# Nanobody mutations at the surface of a VapC toxin

The target is a VapC family toxin of a type II toxin-antitoxin system from Gammaproteobacteria.

Target sequence: MSHYLIDSHILIWWLSNAANLNTNIKQIIENQDNTIWVSVATIWEIGIKQNLGKLNISEDLLAAINDEDFKILRINEHHANYAAKLPLHHKDPFDRMLIAQATIENIPIISQDDIFHQYLPFPFLNNLGT

Starting nanobody, numbered sequentially like the target: QVQLQESGGGLVQPGGSLRLSCAASGDISSIKRLGWYRQSPGKQRELVATIGKSGWTIHVYSVKGRFTISRENAKNAWYLQMNSLKPEDTGVYYCHAKLRRGEDSWGQGTQVTVSS

Folding the sequences together gives this model.
């Protein structure tokens, strides 16, 4: 049983069955032995983009996450403190929070964004799979 | 395994309405969510709306307020109510089922044409 933390694009592409979603990543999410985590930061990020009209999708995200049997990863003070100290390779605070949580909780991030490789020696899942 | 059959497409004037139906057969209990997708001429297939087993819905921004996805559990049927239709809504509409993190099932498609 493995645990994975998905980013906002992976979650949206999974829920919408988008062609953009890498086949290896799709297989990891489809594997019932894996536990898929969604950060509270991701929920917040998607909510902001929907409220600003930047996403093509309007949805009840919490119900969708629950229906997929995904687990919600809460933010604590250690996550926040660690994220505040991360290098600014990427200006997006939501990505830095994911990195902090992945590092502290020892959960690999699944993403198709190569920028995550700049923060951690942690194994990232990308277009190349686990 | 799940089989899907769409119906209800046709020719309609701008501003008109259509209701698409998707009938499912086979292992219905394995369906995690069902979606409507459309493919306009010369474009890739795109999401229109999704409904989850708990009743949550997604509608893409371009159809929000005009289209409504719904389901009727007693008939193993799903619907897309399309109101205020525009010429840009023209395309082939597909029903899609996502099974318990596994296989996808697609219907054959039904044509919707919005033309004066």
């Amino acid at each position: 049983m493995s645990h994975y933390l998905i980013d906002s694009h992976i979650l949206i592409w999974w829920l919408s069955n988008a062609a953009n979603l890498n086949t290896n990543i799709k297989q990891i999410i489809e594997n019932q032995d894996n536990t898929i985590w969604v950060s509270v930061a991701t929920i917040w990020e998607i909510g902001i983009k929907q409220n600003l009209g930047k996403l093509n999708i309007s949805e009840d995200l919490l119900a969708a996450i629950n229906d997929e049997d995904f687990k919600i990863l809460r933010i604590n003070e250690h996550h926040a403190n660690y994220a505040a100290k991360l290098p600014l390779h990427h200006k997006d605070p939501f990505d830095r929070m994911l990195i902090a949580q992945a590092t502290i909780e020892n959960i690999p991030i699944i993403s198709q964004d190569d920028i995550f490789h700049q923060y951690l020696p942690f194994p990232f899942l990308n277009n190349l799979g686990t | 395994q799940v089989q899907l059959q769409e119906s209800g497409g046709g020719l309609v004037q701008p501003g008109g309405s259509l209701r698409l139906s998707c009938a499912a057969s086979g292992d219905i209990s394995s369906i995690k969510r069902l979606g409507w997708y459309r493919q306009s001429p010369g474009k890739q297939r795109e999401l229109v709306a999704t409904i989850g087993k708990s009743g949550w819905t997604i509608h893409v921004y371009s159809v929000k307020g005009r289209f409504t996805i719904s389901r009727e559990n007693a008939k193993n049927a799903w619907y897309l109510q399309m109101n205020s239709l525009k010429p840009e809504d023209t395309g082939v509409y597909y029903c899609h089922a996502k099974l318990r993190r596994g296989e996808d099932s697609w219907g054959q498609g039904t044509q919707v044409t919005v033309s004066s």

All structures and binding effects described here are computed, not measured, and may be mistaken.

## 1. R101F

With R101F in CDR3, predicted binding is essentially unchanged. The arginine lies against target W14, I29 and E30 and hydrogen-bonds to the backbone of N34, whereas phenylalanine rests on target Q32. The arginine's contacts therefore seem dispensable. The starting nanobody remains the template, the best design so far and the basis of the next candidate.

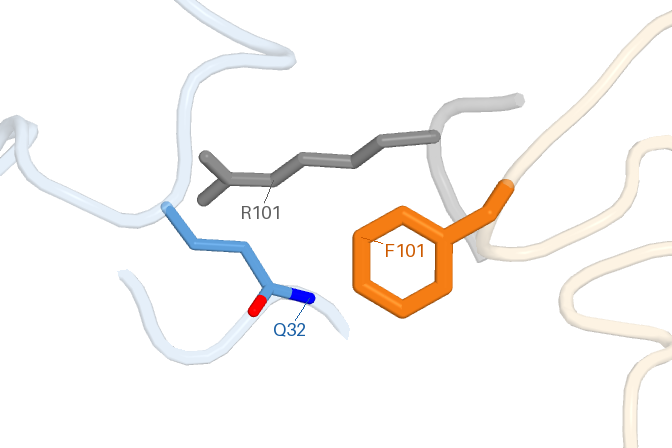
R101F near target Q32, with the old binder laid onto the new pose; the old side chain is gray, the new one orange and target residues blue. Throughout, dashed lines are the polar contacts of just the one model drawn; the description keeps to bonds found in a majority of the models.

## 2. W56E

The CDR2 mutation W56E is predicted to bind far worse. The tryptophan covers target L15, A63 and A64, and both touches and hydrogen-bonds to D67. With glutamate, the nanobody cannot be placed reliably. A likely reason is that a large nonpolar surface gives way to a negative charge beside an acidic residue. W56 stays.

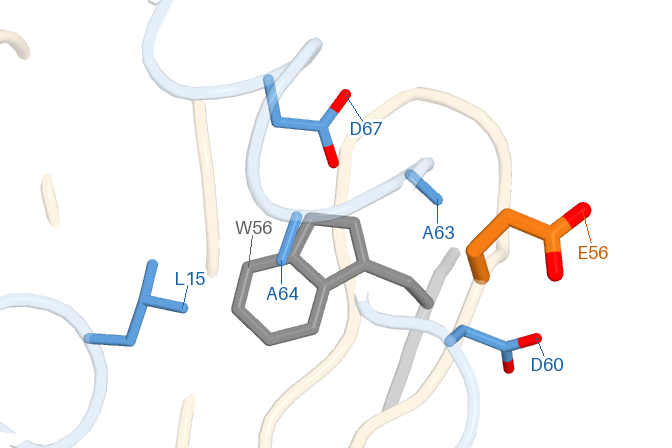
W56E with target L15, D60, A63, A64 and D67.

## 3. R33K, T50S and R101Y

Combining R33K in CDR1, T50S in CDR2 and R101Y in CDR3 yields a candidate predicted to bind worse, and it is discarded. Lysine keeps the arginine's hydrogen bonds to the backbone of target W14 and L15, but loses its packing against L15 and its salt bridge to E68. Serine, like threonine, only grazes target L15, and tyrosine moves to Q32 as phenylalanine did. Since R101F was tolerated, R33K is a plausible cause, although it is not tested alone.

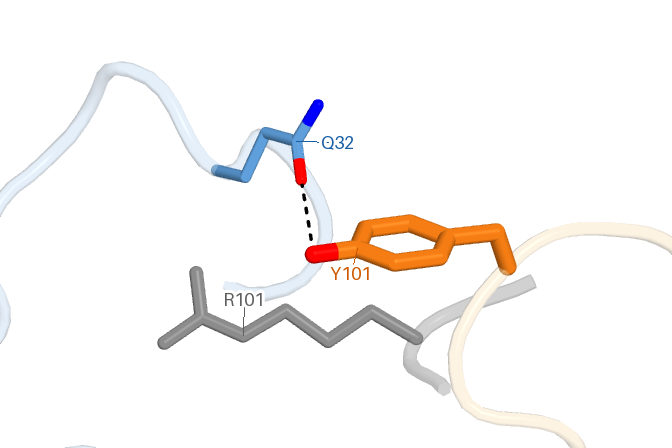
R101Y beside target Q32, with the old binder laid onto the new pose.

## 4. S29D, G102L and D104E

S29D in CDR1, together with G102L and D104E in CDR3, leaves predicted binding about the same. Binder position 29 has no lasting contact in either form. Where glycine merely brushes target E30, leucine nestles against W14, K26, Q27 and E30, and the longer acid at binder position 104 hydrogen-bonds to target N17. These additional contacts bring no net benefit, for reasons the structure leaves open. The template is unchanged.

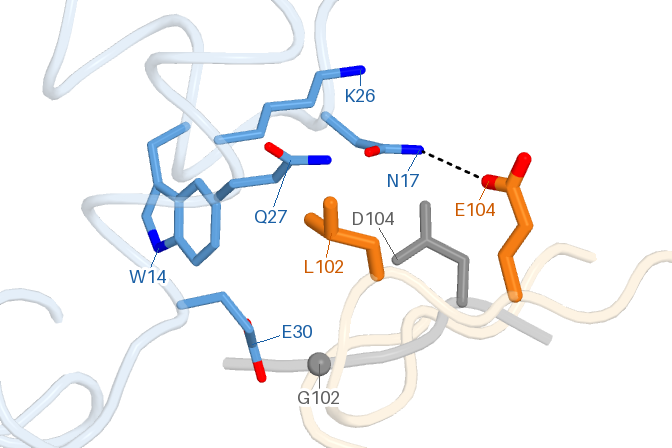
G102L and D104E with target W14, N17, K26, Q27 and E30.

## 5. G102T

G102T is expected to bind much as the template does. Glycine's marginal contact with target E30 disappears, and the short, branched threonine finds no steady partner. It appears to lack the reach of leucine, and is not adopted.

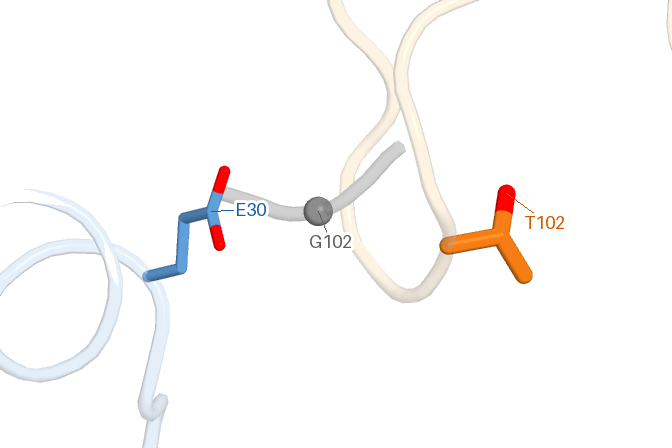
G102T near target E30.

## 6. K98Y

The CDR3 mutation K98Y makes little difference to predicted binding. Lysine lies against target W14 and forms a salt bridge with E30, but also sits near the positive K26. Tyrosine preserves the W14 contact and hydrogen-bonds to E30. Removing the charge may sacrifice an attraction and relieve a repulsion in similar measure. The template keeps K98.

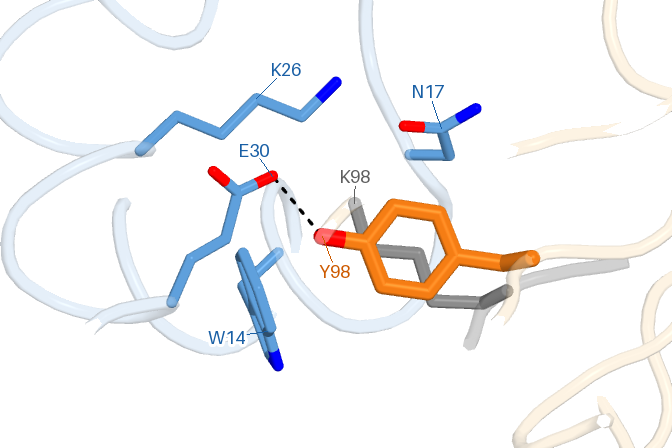
K98Y with target W14, N17, K26 and E30.

## 7. R33D

Predicted binding becomes far worse with R33D, which is rejected. Arginine links the backbone of target W14 and L15 to the acidic E68, while the aspartate candidate has no dependable bound structure. Aspartate cannot donate the same hydrogen bonds and would be expected to repel E68. Alongside the loss seen in the R33K combination, this suggests that the site calls for arginine's long, positive, hydrogen-donating side chain.

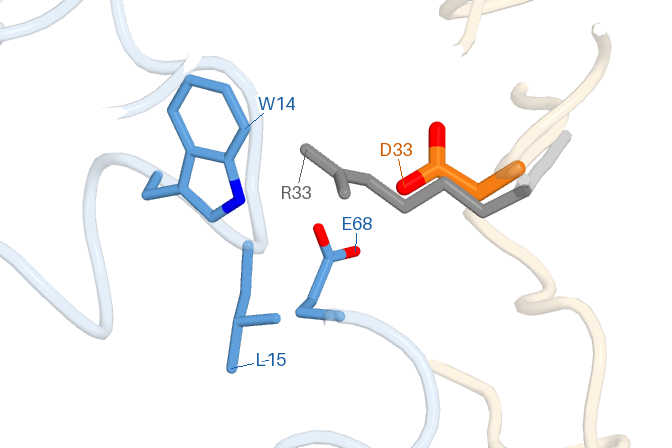
R33D with target W14, L15 and E68.

## 8. S54K, K98T and R101E

A candidate carrying S54K in CDR2 and K98T and R101E in CDR3 is predicted to bind far worse. In the template, S54 hydrogen-bonds to target D67 through both backbone and side chain, K98 pairs with target E30, and R101 lies against that same glutamate. The candidate's placement is too uncertain to assign new contacts. Crowding at D67 or the loss of positive charge around E30 could be responsible, but the mutations cannot be separated. None is retained.

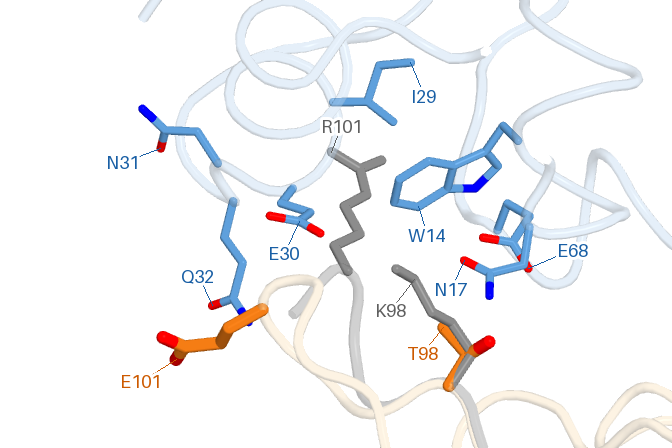
R101E and K98T laid onto the earlier design's pose, with target W14, N17, I29, E30, N31, Q32 and E68.

## 9. I58N

I58N, in CDR2, is predicted to bind worse. The binder's isoleucine rests against I57 in a target strand, whereas asparagine only skims N56 and I57. Nearby, binder Y37 trades its hydrogen bond to the backbone of target S16 for one to N17. A polar amide is probably a poor replacement in this hydrophobic contact, and the template retains isoleucine.

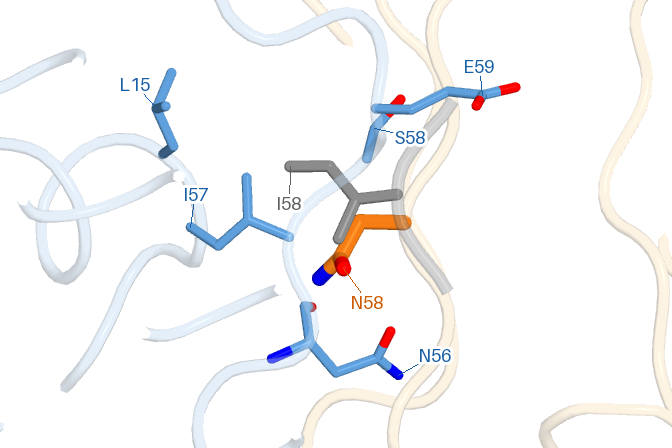
I58N with target L15, N56, I57, S58 and E59.

## 10. H59N, R101G and G102L

Together, H59N in CDR2 and R101G and G102L in CDR3 are predicted to bind better, and this candidate becomes the template. Histidine hardly reaches target N56, but asparagine pairs with it backbone to backbone. Binder G101 gives up the arginine's contacts and hydrogen-bonds through its backbone to target E30, while L102 fits against W14, K26, Q27 and E30. The pose shifts, bringing binder I58 onto target L15 and S16 and binder K32 into a salt bridge with target E30.

No single mutation can take the credit. Leucine made the same contacts in candidate 4 without a gain, so any benefit from it may depend on the accompanying changes.

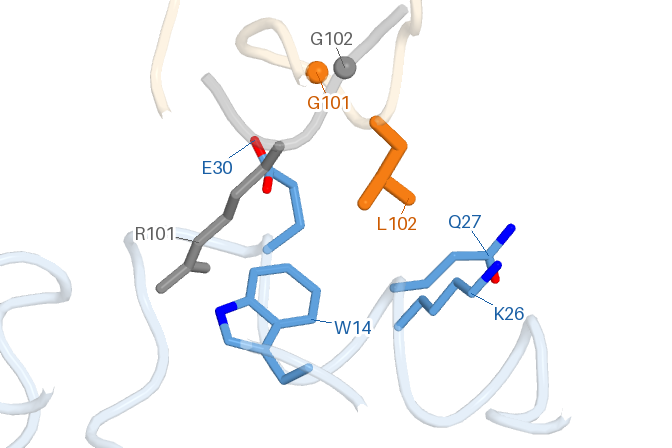
R101G and G102L with target W14, K26, Q27 and E30, with the old binder laid onto the new pose.

## 11. N59H, K98L and G101L

Relative to the new template, the reversion N59H with K98L and G101L is predicted to bind worse and is set aside. Histidine loses the backbone pairing with target N56, and binder Y61 loses its own with target K54. Leucine at binder position 98 has no stable contact to replace lysine's hydrogen bond to target N17, while L101 keeps the backbone bond to E30. Loosening along the target strand is a reasonable explanation, though either leucine may contribute.

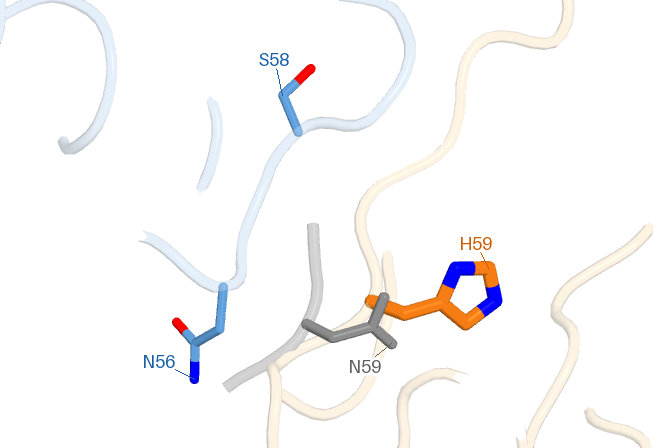
N59H with target N56 and S58.

## 12. K32R

K32R in CDR1 is predicted to bind better and is carried into the template. Both side chains form salt bridges with target E30 and E68, but arginine also lies against W14. Elsewhere, binder R33 gains a hydrogen bond to target N17, and binder K98 settles against the same residue. The broad, flat guanidinium group plausibly suits a site that combines acidic residues with an aromatic ring.

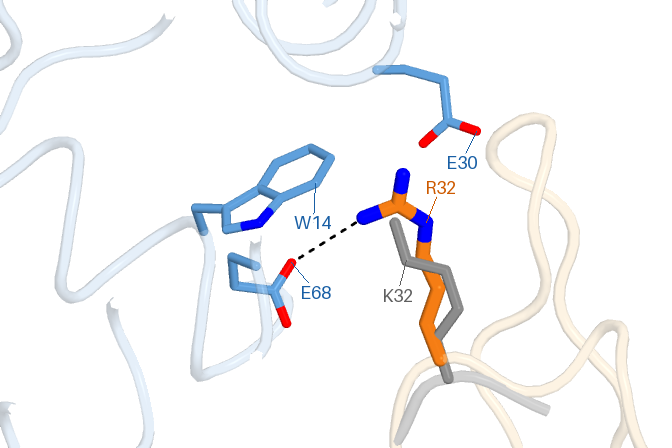
K32R with target W14, E30 and E68.

## 13. R100Y

Predicted binding scarcely moves with R100Y in CDR3. Arginine makes only glancing contact with target E30 and Q32, and tyrosine with E30 alone. This position appears too peripheral for the exchange to matter, so R100 remains.

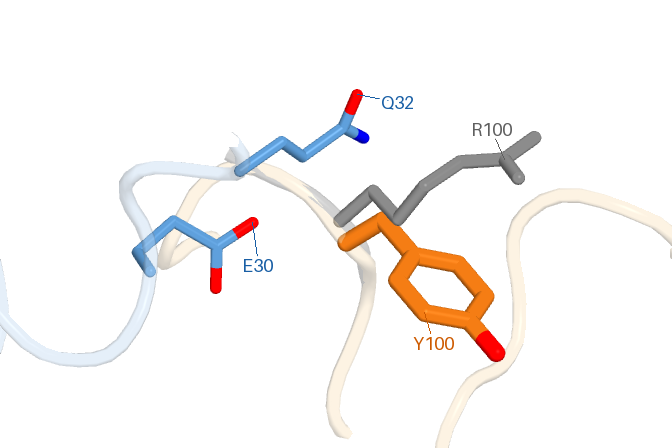
R100Y near target E30 and Q32.

## 14. T50I

The candidate bearing T50I in CDR2 is predicted to bind better and takes over as the template. Threonine sits at the limit of contact with target L15 and N17, whereas isoleucine presses against the helical residue S16. The larger branched side chain probably fills space that threonine, and the serine tried earlier, leave open. Binder Y37 also gains a hydrogen bond to target N17, but that bond appeared in candidates 3 and 9 and is no sign of improvement by itself.

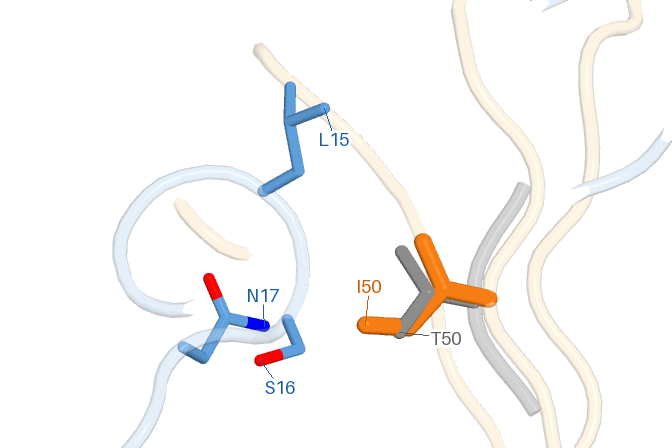
T50I with target L15, S16 and N17.

## 15. T57K

For T57K in CDR2, the prediction is about level with the template. Threonine's main chain hydrogen-bonds to target S58, while lysine has only slight contact with target I57 and S58. The contacts do not explain why losing these bonds costs so little. Threonine is kept.

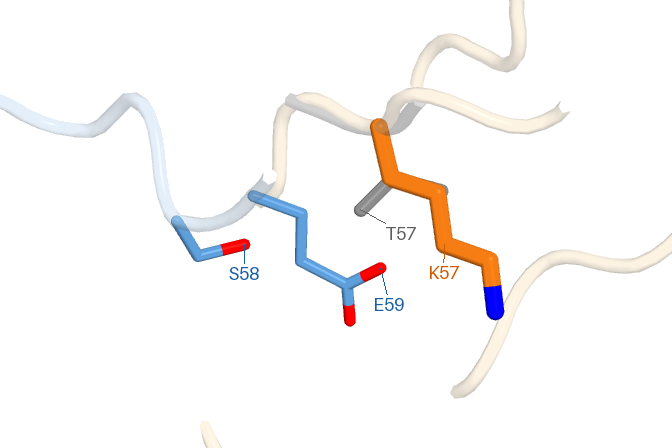
T57K with target S58 and E59.

## 16. I58L

I58L is predicted to bind neither better nor worse, and the template stands. The binder's isoleucine contacts target L15, S16, L55 and I57, and leucine preserves all but L15. Compared with I58N, this suggests that hydrophobic character matters more here than the exact branching.

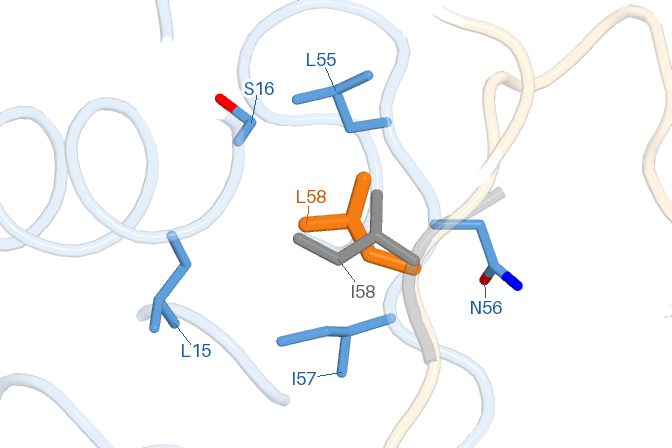
I58L with target L15, S16, L55, N56 and I57.

## 17. D104E

On its own, the CDR3 mutation D104E has no appreciable effect on predicted binding and is not carried forward. Neither acid holds a contact with the target, so the hydrogen bond to N17 from candidate 4 does not recur. Binder R32 loses its contact with target W14 without evident cost, which cautions against attributing the K32R gain to that contact alone.

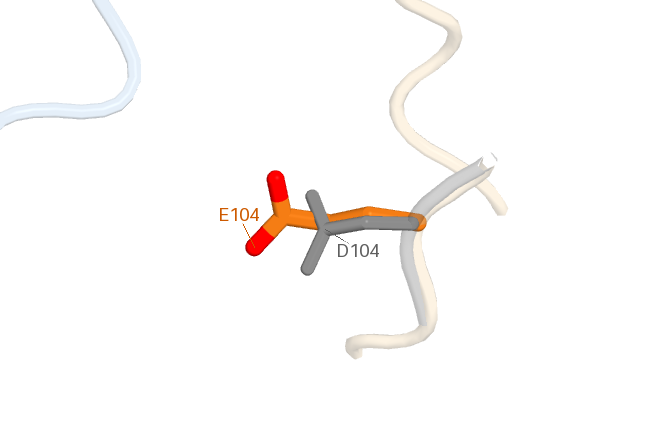
D104E, with no target residue close enough to be drawn.

## What the predictions favor

The best design is candidate 14, which carries K32R, T50I, H59N, R101G and G102L and is predicted to bind far better than the starting nanobody, with a confidently modelled interface.

Final sequence: QVQLQESGGGLVQPGGSLRLSCAASGDISSIRRLGWYRQSPGKQRELVAIIGKSGWTINVYSVKGRFTISRENAKNAWYLQMNSLKPEDTGVYYCHAKLRGLEDSWGQGTQVTVSS

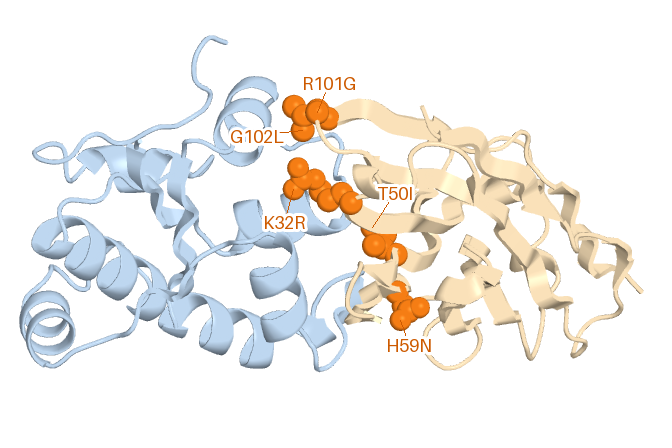
The whole final complex, with the target pale blue, the binder pale orange and side chains that differ from the start as orange spheres.

The predictions favor arginines at binder positions 32 and 33, facing the acidic E30 and E68 of the target, with R33 also donating hydrogen bonds to the backbone of W14 and L15. In CDR2, they favor tryptophan at 56 over target L15, A63 and A64, isoleucine at 50 against S16, and isoleucine or leucine at 58 against the strand residues L55 and I57.

Other features are supported only in combination. Binder N59 accompanies backbone pairing along target K54 to N56, and S54 hydrogen-bonds to target D67. In CDR3, glycine at 101 and leucine at 102 fit the target helix around E30, while K98 rests against N17.

The clearest things to avoid are acidic side chains at binder positions 33 and 56, followed by a polar amide at 58. Positions 57, 100 and 104 tolerate the substitutions tried, and additional contacts alone do not reliably improve predicted binding.